Interviewer: A methionine on a helix of the target, a bacterial 8-oxo-dGTP diphosphatase, gives this site a greasy patch among charged neighbours.

The target sequence is MDHHHVAIALISRHGRWLVQQRRAGVPLAGSWEFPGGKVEAGESGATALLREVMEEVGMAVTIDRALPPLTHDYADRRVTLHPFVCTATDAPVACEGQLLRWVTAEELANLEIPAANRALLSHLQAGEGAR

The starting minibinder, 79 residues long, is MSRRARIRRVLLRLAAQLERSNSRTVFDSVYEEARREVGDEALNRALERILRSLERRRASARRRRRYLYKFFLAYARNM

Backbone model:
């Protein structure tokens, strides 16, 4: 069984969190998610996070802290999410043509998000990284 | 000086060079120097992915310079 590691950026600004929605016609279209991506061989989770955030939303973030990893088993693979609480002062750019939103934890709870990401809501509702 | 501290200083110096010039020659020199001086496979792979993505989007020379600049700052900031 394949085991993938995914770095997840919890980017906050003014009590809101950056989320993105993939364009129609790509896998998982319509779901909202945090910026992030697969950690490559020989790469740390932090390095993967900075690379994916730059690639997807063009931001120079500061990693404030790492949250505990979350592992989820699918039928054909295991995925471990490595969440990082981040801040940034520059504006995001939709580098991949995706929709971008700044949402409160309450608004995010009402969005369509992957089940694995719902475990992160408790950290956002507790005020983690809300600045 | 530790390896992390040296890499951080190299990246900040290279970012400053990118900030001061729009030249394609400076961009190419900075990119190659970053690959050589850091010698970190993970960083080099990240740089290649970022540049490949910018090429796929047909990003201007100015946009490519700005993204490399911002990536160096982000990487150095988090070391």
């Amino acid at each position: 069984m394949d085991h993938h590691h995914v770095a997840i950026a919890l980017i906050s600004r003014h009590g809101r969190w950056l989320v993105q929605q993939r364009r129609a016609g790509v896998p998982l279209a319509g779901s909202w998610e945090f910026p992030g991506g697969k950690v490559e061989a020989g790469e740390s989770g932090a390095t993967a996070l900075l690379r994916e955030v730059m690639e997807e939303v063009g931001m120079a973030v500061t990693i404030d802290r790492a949250l505990p990893p979350l592992t989820h088993d699918y039928a054909d693979r295991r995925v471990t999410l490595h969440p990082f609480v981040c801040t940034a002062t520059d504006a995001p750019v939709a580098c991949e043509g995706q929709l971008l939103r700044w949402v409160t934890a309450e608004e995010l709870a009402n969005l369509e998000i992957p089940a694995a990401n719902r475990a992160l809501l408790s950290h956002l509702q507790a005020g983690e990284g809300a600045r | 000086m530790s390896r992390r501290a040296r890499i951080r200083r190299v990246l900040l110096r290279l970012a400053a060079q990118l900030e001061r010039s729009n030249s394609r020659t400076v961009f190419d020199s900075v990119y190659e120097e970053a690959r050589r001086e850091v010698g970190d496979e993970a960083l080099n792979r990240a740089l290649e992915r970022i540049l490949r993505s910018l090429e796929r989007r047909r990003a201007s020379a100015r946009r490519r310079r700005r993204y490399l600049y911002k990536f160096f700052l982000a990487y150095a900031r988090n070391m």

How do they meet?

Designer: Every structure and outcome here comes from a prediction model, with no binding measured. That methionine is the target's Met54, and the binder covers it with Ile50 from helix 3 and Tyr67, Lys70 and Phe71 from helix 4. Helix 3 also faces the target's Arg51 and nearby glutamates, while helix 4 follows the target backbone from Gly58 to Ile63. Each step edits the best design so far, and only improvements carry forward.

Interviewer: Good or bad for binding: Lys70Pro?

Designer: Bad, by the prediction. Lys70 lies against the target's Met54 and Ala60, hydrogen bonds to the Gly58 backbone and forms a salt bridge with Asp90. With proline, the binder cannot be placed reliably. Proline lacks the charged tip and may also distort helix 4.

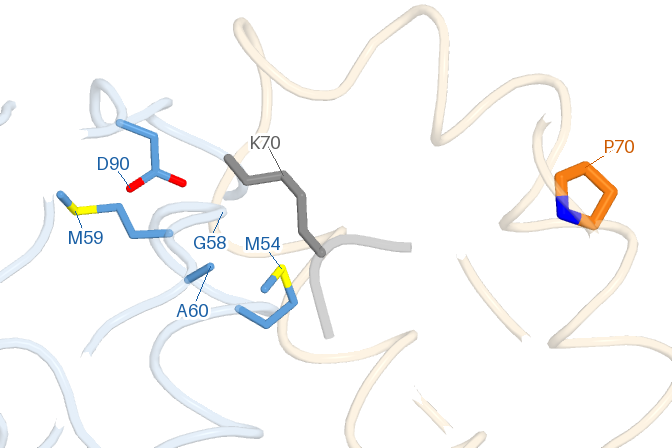
Lys70Pro laid onto the earlier pose, with the old side chain gray, the new one orange, and target Met54, Gly58, Ala60 and Asp90 blue. Dashes in these pictures mark polar contacts in a single prediction; only those that persist from model to model count as bonds in the text.

Interviewer: Is Lys70Gln tolerated without loss of affinity?

Designer: No, predicted affinity falls, and the binder's position is again uncertain. Glutamine suits a helix and can hydrogen bond, but it is neutral, so the salt bridge to the target's Asp90 may be what is missing.

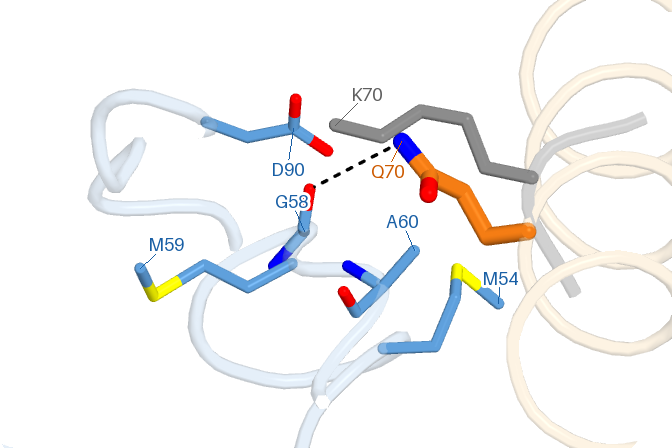
Lys70Gln with target Met54, Gly58, Ala60 and Asp90.

Interviewer: Would Lys70Arg be a gain or a loss?

Designer: A predicted loss, with no dependable arrangement of the chains. Positive charge alone seems insufficient. Lysine's slim chain and compact tip probably fit among the target's Met54, Gly58 and Asp90 better than any of these replacements, so it stays.

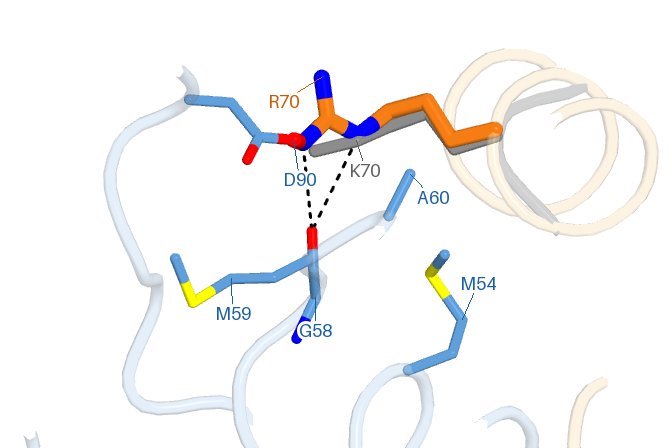
Lys70Arg with target Met54, Gly58, Ala60 and Asp90.

Interviewer: Suppose I claim Arg57Met makes a better binder. Agree or disagree?

Designer: Disagree; it is predicted to be about equal and is not kept. Arg57, on helix 3, touches the target's Cys95 and hydrogen bonds to its backbone. Methionine finds no lasting partner, and some helix 4 contacts slip, including Phe71 against the target's Met54. Why these losses cost so little is unclear.

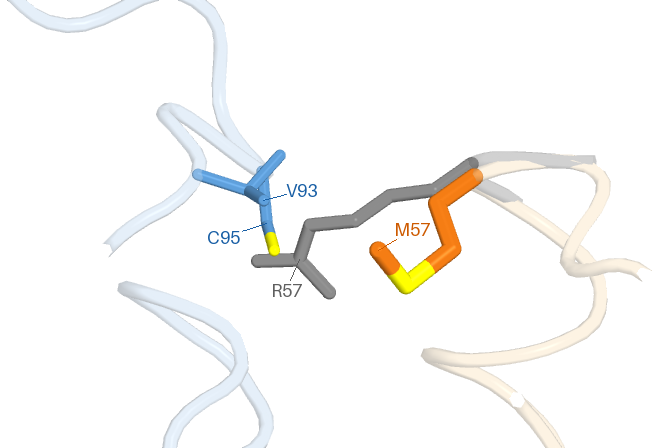
Arg57Met with target Val93 and Cys95, the old binder laid onto the new pose.

Interviewer: Is Arg13Glu worse at binding than the best design so far?

Designer: No, it is predicted to be better, and it carries forward. Neither side chain at this helix 1 position keeps contact with the target, so the interface offers no explanation. Easing repulsion within this arginine-rich binder is one possibility.

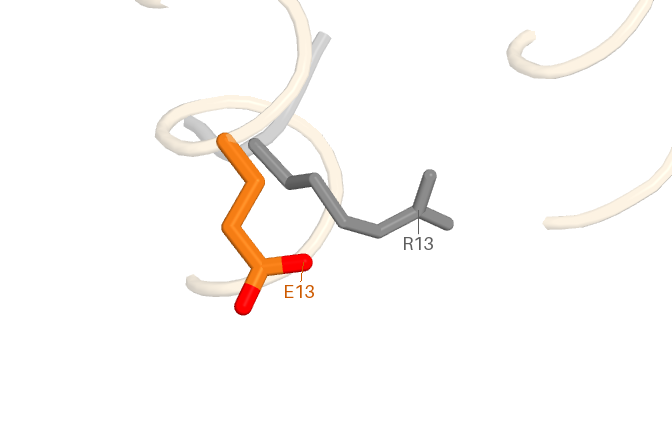
Arg13Glu, with no target residue close enough to draw.

Interviewer: In which direction does Arg63Thr push binding?

Designer: Upward in the model, so it is kept too. The position is on helix 4, but neither arginine nor threonine engages the target steadily. It removes another positive charge, though the contacts cannot tell us whether that is the cause.

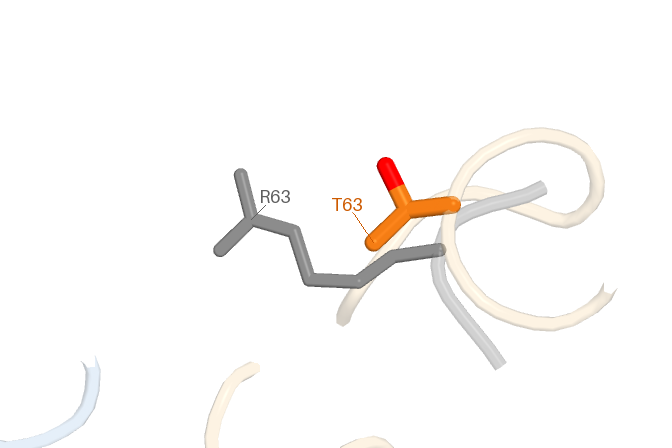
Arg63Thr, with no target residue within drawing distance.

Interviewer: Is Arg49Tyr good or bad for binding?

Designer: Very bad, as predicted by the model, and it is dropped. Arg49, on helix 3, forms salt bridges with the target's Glu40, Glu52 and Glu55, while sitting close to its like-charged Arg51. Tyrosine instead leans on the target's Glu40, Glu43 and Arg51. Its bulky, rigid ring may suit this charged patch poorly; this step cannot separate that from the loss of charge.

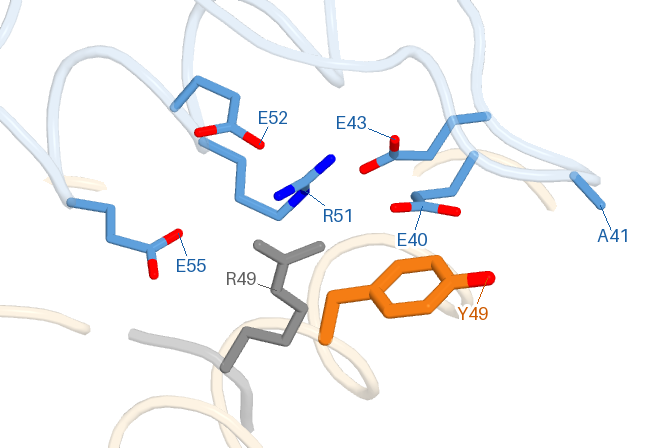
Arg49Tyr with target Glu40, Glu43, Arg51, Glu52 and Glu55.

Interviewer: Can the binder take Arg45Glu + Arg49Glu + Arg77Pro without losing affinity?

Designer: No, predicted affinity drops sharply, and the set is discarded. No reliable complex emerges. Beforehand, the binder's Arg45 and Arg77 hydrogen bond to the target backbone at Ala41 and Ala60, respectively, and Arg49 has its salt bridges. The new glutamates could repel the acidic patch, and proline could disrupt helix 4, but no single edit can be blamed.

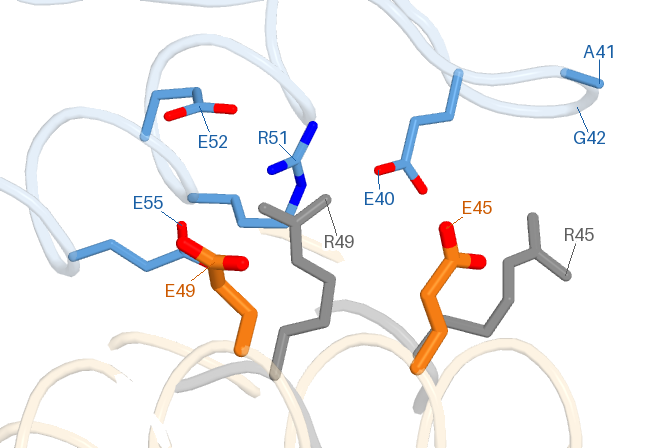
Arg45Glu + Arg49Glu laid onto the earlier pose, with target Glu40, Ala41, Arg51, Glu52 and Glu55.

Interviewer: Would Tyr67Arg be a gain or a loss?

Designer: A predicted gain, and it is adopted. On helix 4, tyrosine rests against the target's Met54, Gly58 and Cys95; arginine keeps Met54 and Gly58. Its long stem can plausibly cover the methionine, and its charge may suit the generally acidic site, though no new salt bridge appears to explain the gain.

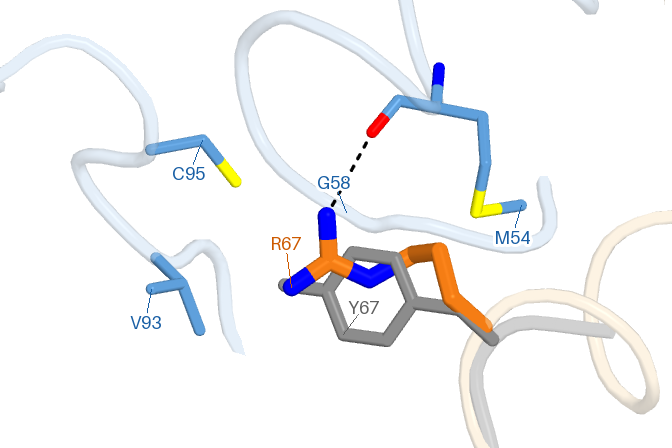
Tyr67Arg with target Met54, Gly58, Val93 and Cys95.

Interviewer: My claim is that Tyr69Arg beats the best design so far. Do you agree?

Designer: I disagree; it is expected to bind worse, so tyrosine stays. Neither residue at this helix 4 position holds a target contact, and the loss comes despite a new salt bridge from the binder's Arg57 to the target's Glu96. Perhaps tyrosine supports the binder's own fold.

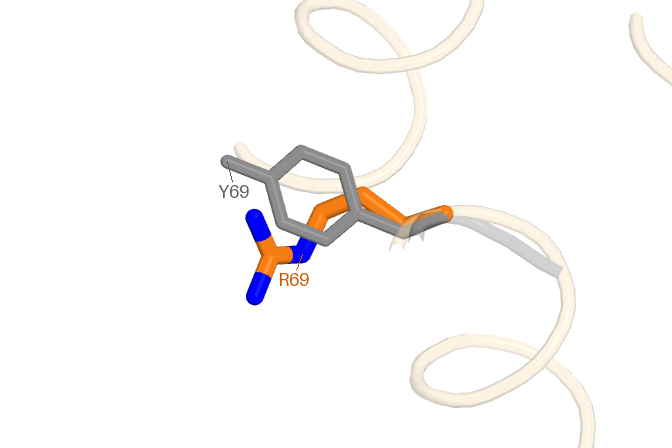
Tyr69Arg, with no target residue near enough to show.

Interviewer: Is the Ala34Ile + Asn44Ala + Arg49Ser variant a worse binder?

Designer: Yes, it is modelled as worse and is set aside. Binder positions 34, on helix 2, and 44, on helix 3, have no steady target partners before or after. Ser49 gives up the salt bridges, stays against the target's Arg51 and hydrogen bonds to its Glu55, which the binder's Ser53 now meets too. The contacts do not reveal which edit hurts.

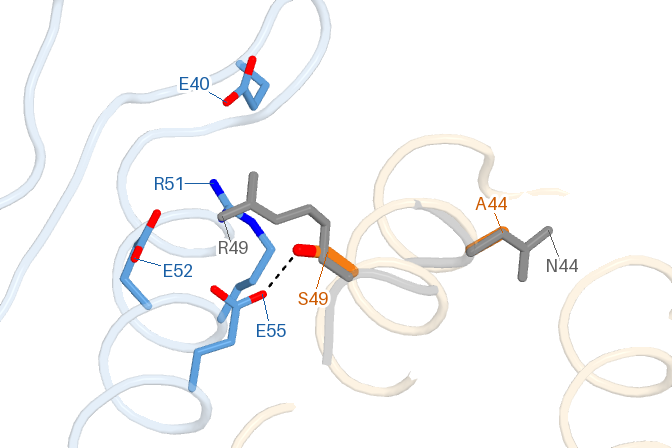
Asn44Ala + Arg49Ser with target Glu40, Arg51, Glu52 and Glu55.

Interviewer: Which way does Arg49Gln move binding?

Designer: Nowhere; predicted binding stays put, and the edit is not taken. Glutamine still lies against the target's Arg51 but makes no salt bridges, so those appear dispensable. Relief from repulsion by that arginine may offset the lost attraction to the glutamates. This also suggests that tyrosine's trouble here is its shape.

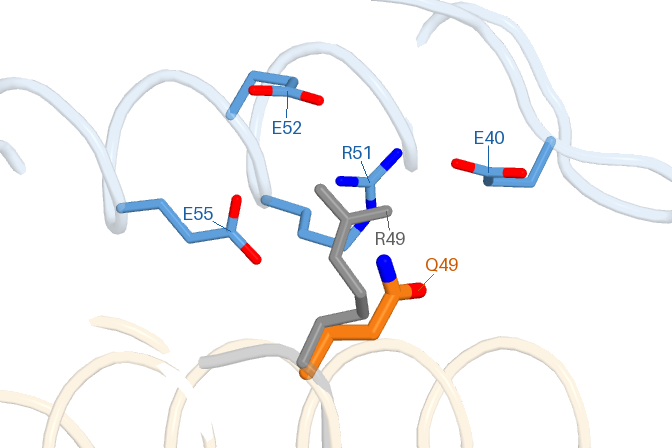
Arg49Gln with target Glu40, Arg51, Glu52 and Glu55.

Interviewer: Good or bad: Ile50Val + Ser53Val + Arg57Gly?

Designer: Bad for predicted binding, so none of these helix 3 edits is kept. Val50 holds the target's Met54 but loses its Arg51. Val53 presses on the target's Glu55 and Cys95, where serine only grazes Glu55, and Gly57 abandons the target's Cys95 and Glu96. The binder shifts, its Arg67 leaving the target's Met54 and reaching Asp90. Valine and glycine may also weaken the helix, but the individual effects are entangled.

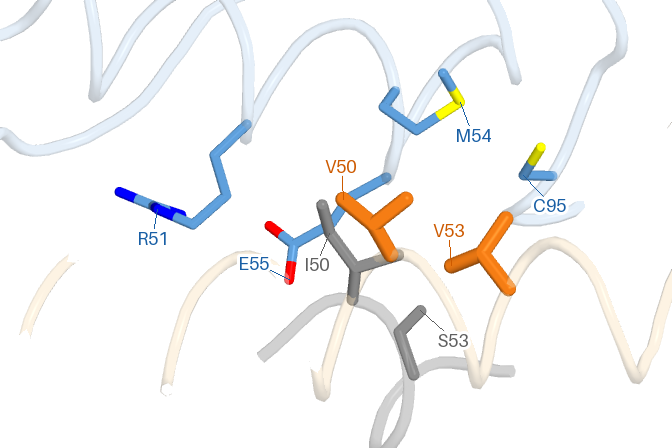
Ile50Val + Ser53Val with target Arg51, Met54, Glu55 and Cys95.

Interviewer: Is Asn78Ser tolerated with affinity intact?

Designer: No, the computed loss is large, and asparagine stays. At the end of helix 4, Asn78 nestles against the target's Leu50 and Ile63 and hydrogen bonds to the backbone of its Val61 and Ile63. Serine merely brushes that leucine. An amide can both donate and accept hydrogen bonds along a strand edge, and serine is probably too short to substitute. A new bond from the binder's Arg77 to the target's Thr62 does not compensate.

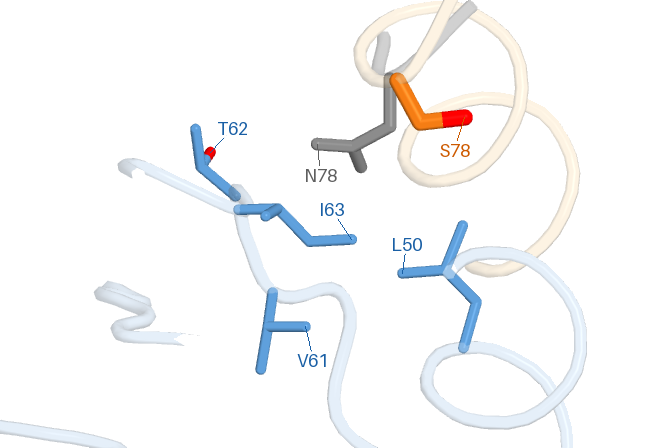
Asn78Ser with target Leu50, Val61, Thr62 and Ile63.

Interviewer: Would Ile7Thr + Arg49Ser + Met79Leu be a gain or a loss?

Designer: A gain in predicted binding, and all three carry forward. Ser49 again trades the salt bridges for a hydrogen bond to the target's Glu55, and the binder's Ile50 and Ser53 settle against that glutamate. Binder positions 7, on helix 1, and 79, at the tail, make no lasting target contact either way. Since Arg49Ser appears in both a losing and a winning step, it cannot take the credit alone.

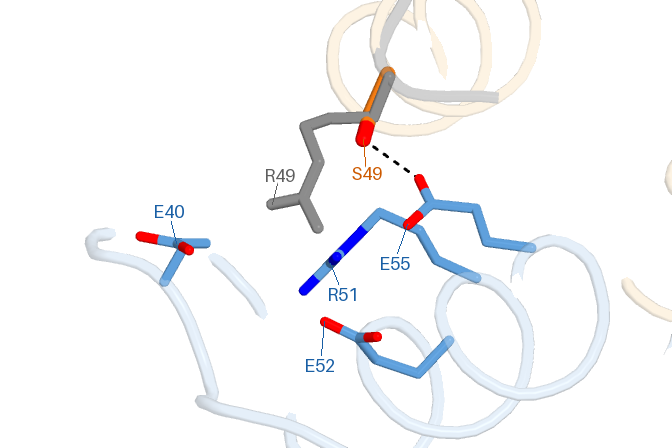
Arg49Ser with target Glu40, Arg51, Glu52 and Glu55.

Interviewer: Agree or disagree: Ala46Lys improves on the best design so far?

Designer: Disagree; it is predicted to bind far worse and is rejected. Ala46, on helix 3, sits against the target's Arg51, whereas the lysine variant has no trustworthy placement. A long, positive side chain probably both crowds and repels that arginine.

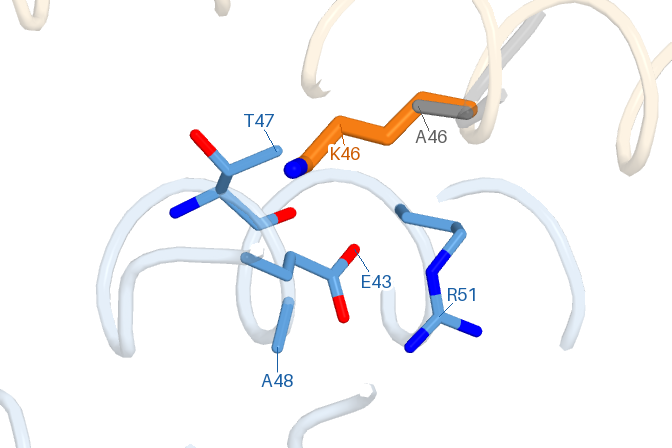
Ala46Lys laid onto the earlier pose, with target Glu43, Thr47, Ala48 and Arg51.

Interviewer: Does the Phe71Val variant bind worse?

Designer: Yes, far worse in the model, so phenylalanine remains. Its ring reaches from helix 4 across the target's Leu50 and Met54, while valine reaches only Met54. The binder's Tyr75 picks up the leucine, but helix 3 loses contacts with the target's Arg51, Glu55 and Cys95. The ring likely fills a hydrophobic space that helps seat both helices.

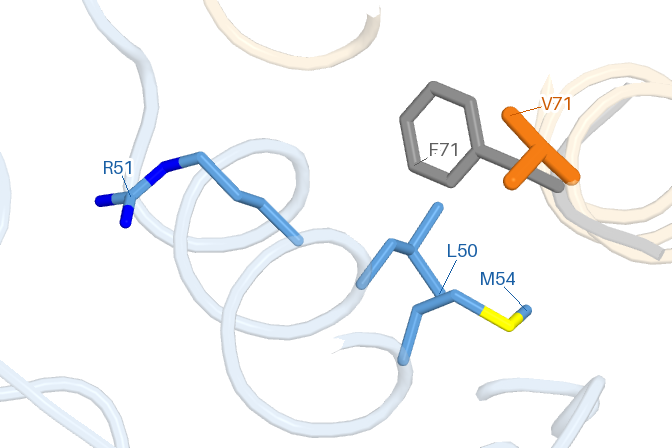
Phe71Val with target Leu50, Arg51 and Met54.

Interviewer: In which direction does Ala42Gly push binding?

Designer: Neither; computed binding is about the same, and alanine stays. Both residues at this helix 3 position only skim the target's Gly42 and Thr47, so the methyl group seems to add little. The binder's Arg57 loses a hydrogen bond to the backbone of the target's Glu55 without evident cost.

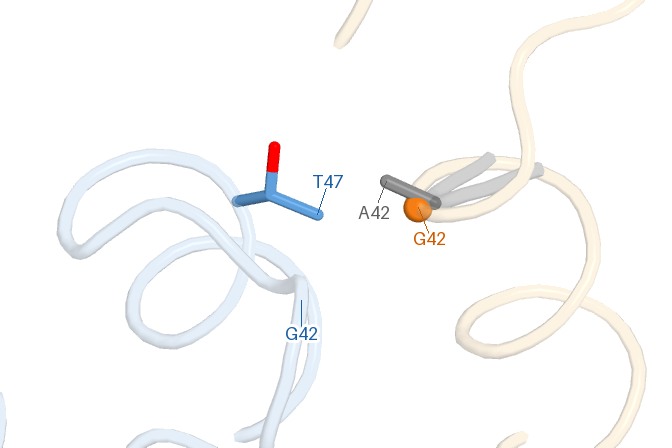
Ala42Gly with target Gly42 and Thr47.

Interviewer: Good or bad for binding: Arg45Gln?

Designer: Neither, according to the prediction, so it is not kept. Arg45, on helix 3, hydrogen bonds to the target backbone at Ala41 and Gly42, while glutamine scarcely reaches Ala41. The same Arg57 bond also goes. These loop contacts may be worth little because water can replace them.

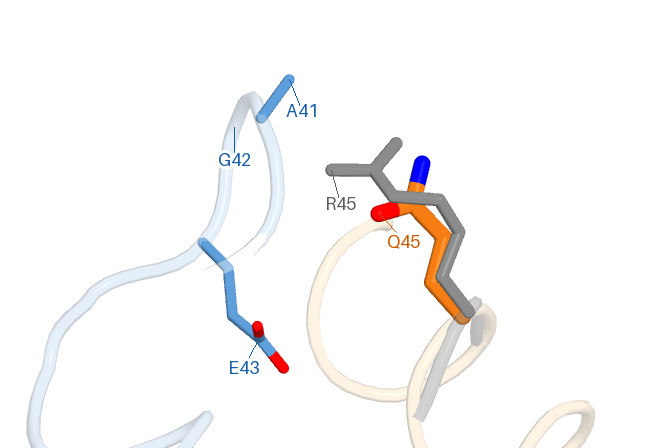
Arg45Gln with target Ala41, Gly42 and Glu43.

Interviewer: Which design comes out best overall?

Designer: The one carrying Ile7Thr + Arg13Glu + Arg49Ser + Arg63Thr + Tyr67Arg + Met79Leu. It is predicted to bind far better than the start, with a confidently modelled interface.

Its sequence is MSRRARTRRVLLELAAQLERSNSRTVFDSVYEEARREVGDEALNRALESILRSLERRRASARTRRRRLYKFFLAYARNL

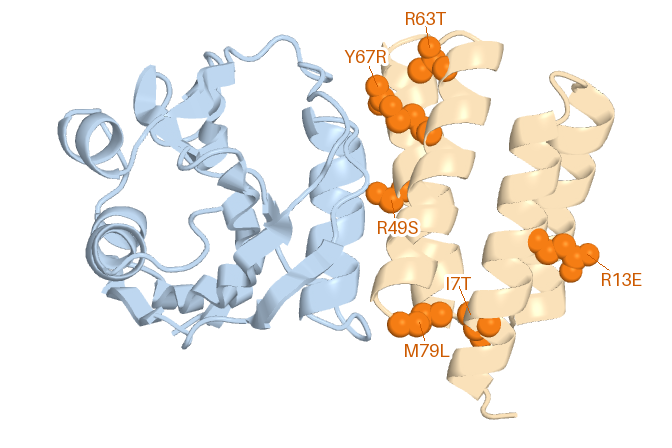
The final complex, with the target pale blue, the binder pale orange and side chains that differ from the start as orange spheres.

Interviewer: What does this target want from a binder?

Designer: On helix 4, the predictions favor a large hydrophobic ring at 71 over the target's Leu50 and Met54, lysine at 70 reaching its Gly58 and Asp90, and asparagine at 78 pairing with its Val61 and Ile63 backbone. They prefer arginine to tyrosine at binder position 67.

On helix 3, they favor a small residue at 46, opposite the target's Arg51. Binder position 49 accepts arginine or glutamine, or serine with suitable accompanying edits, while 42, 45 and 57 each tolerate the single edit tried. Without steady target contact, the binder's Glu13 and Thr63 also help, and its Tyr69 is worth keeping.

The predictions argue against lysine at 46, tyrosine at 49, replacing Lys70, shrinking Phe71 or Asn78, and combining glutamates opposite the acidic patch with a proline in helix 4.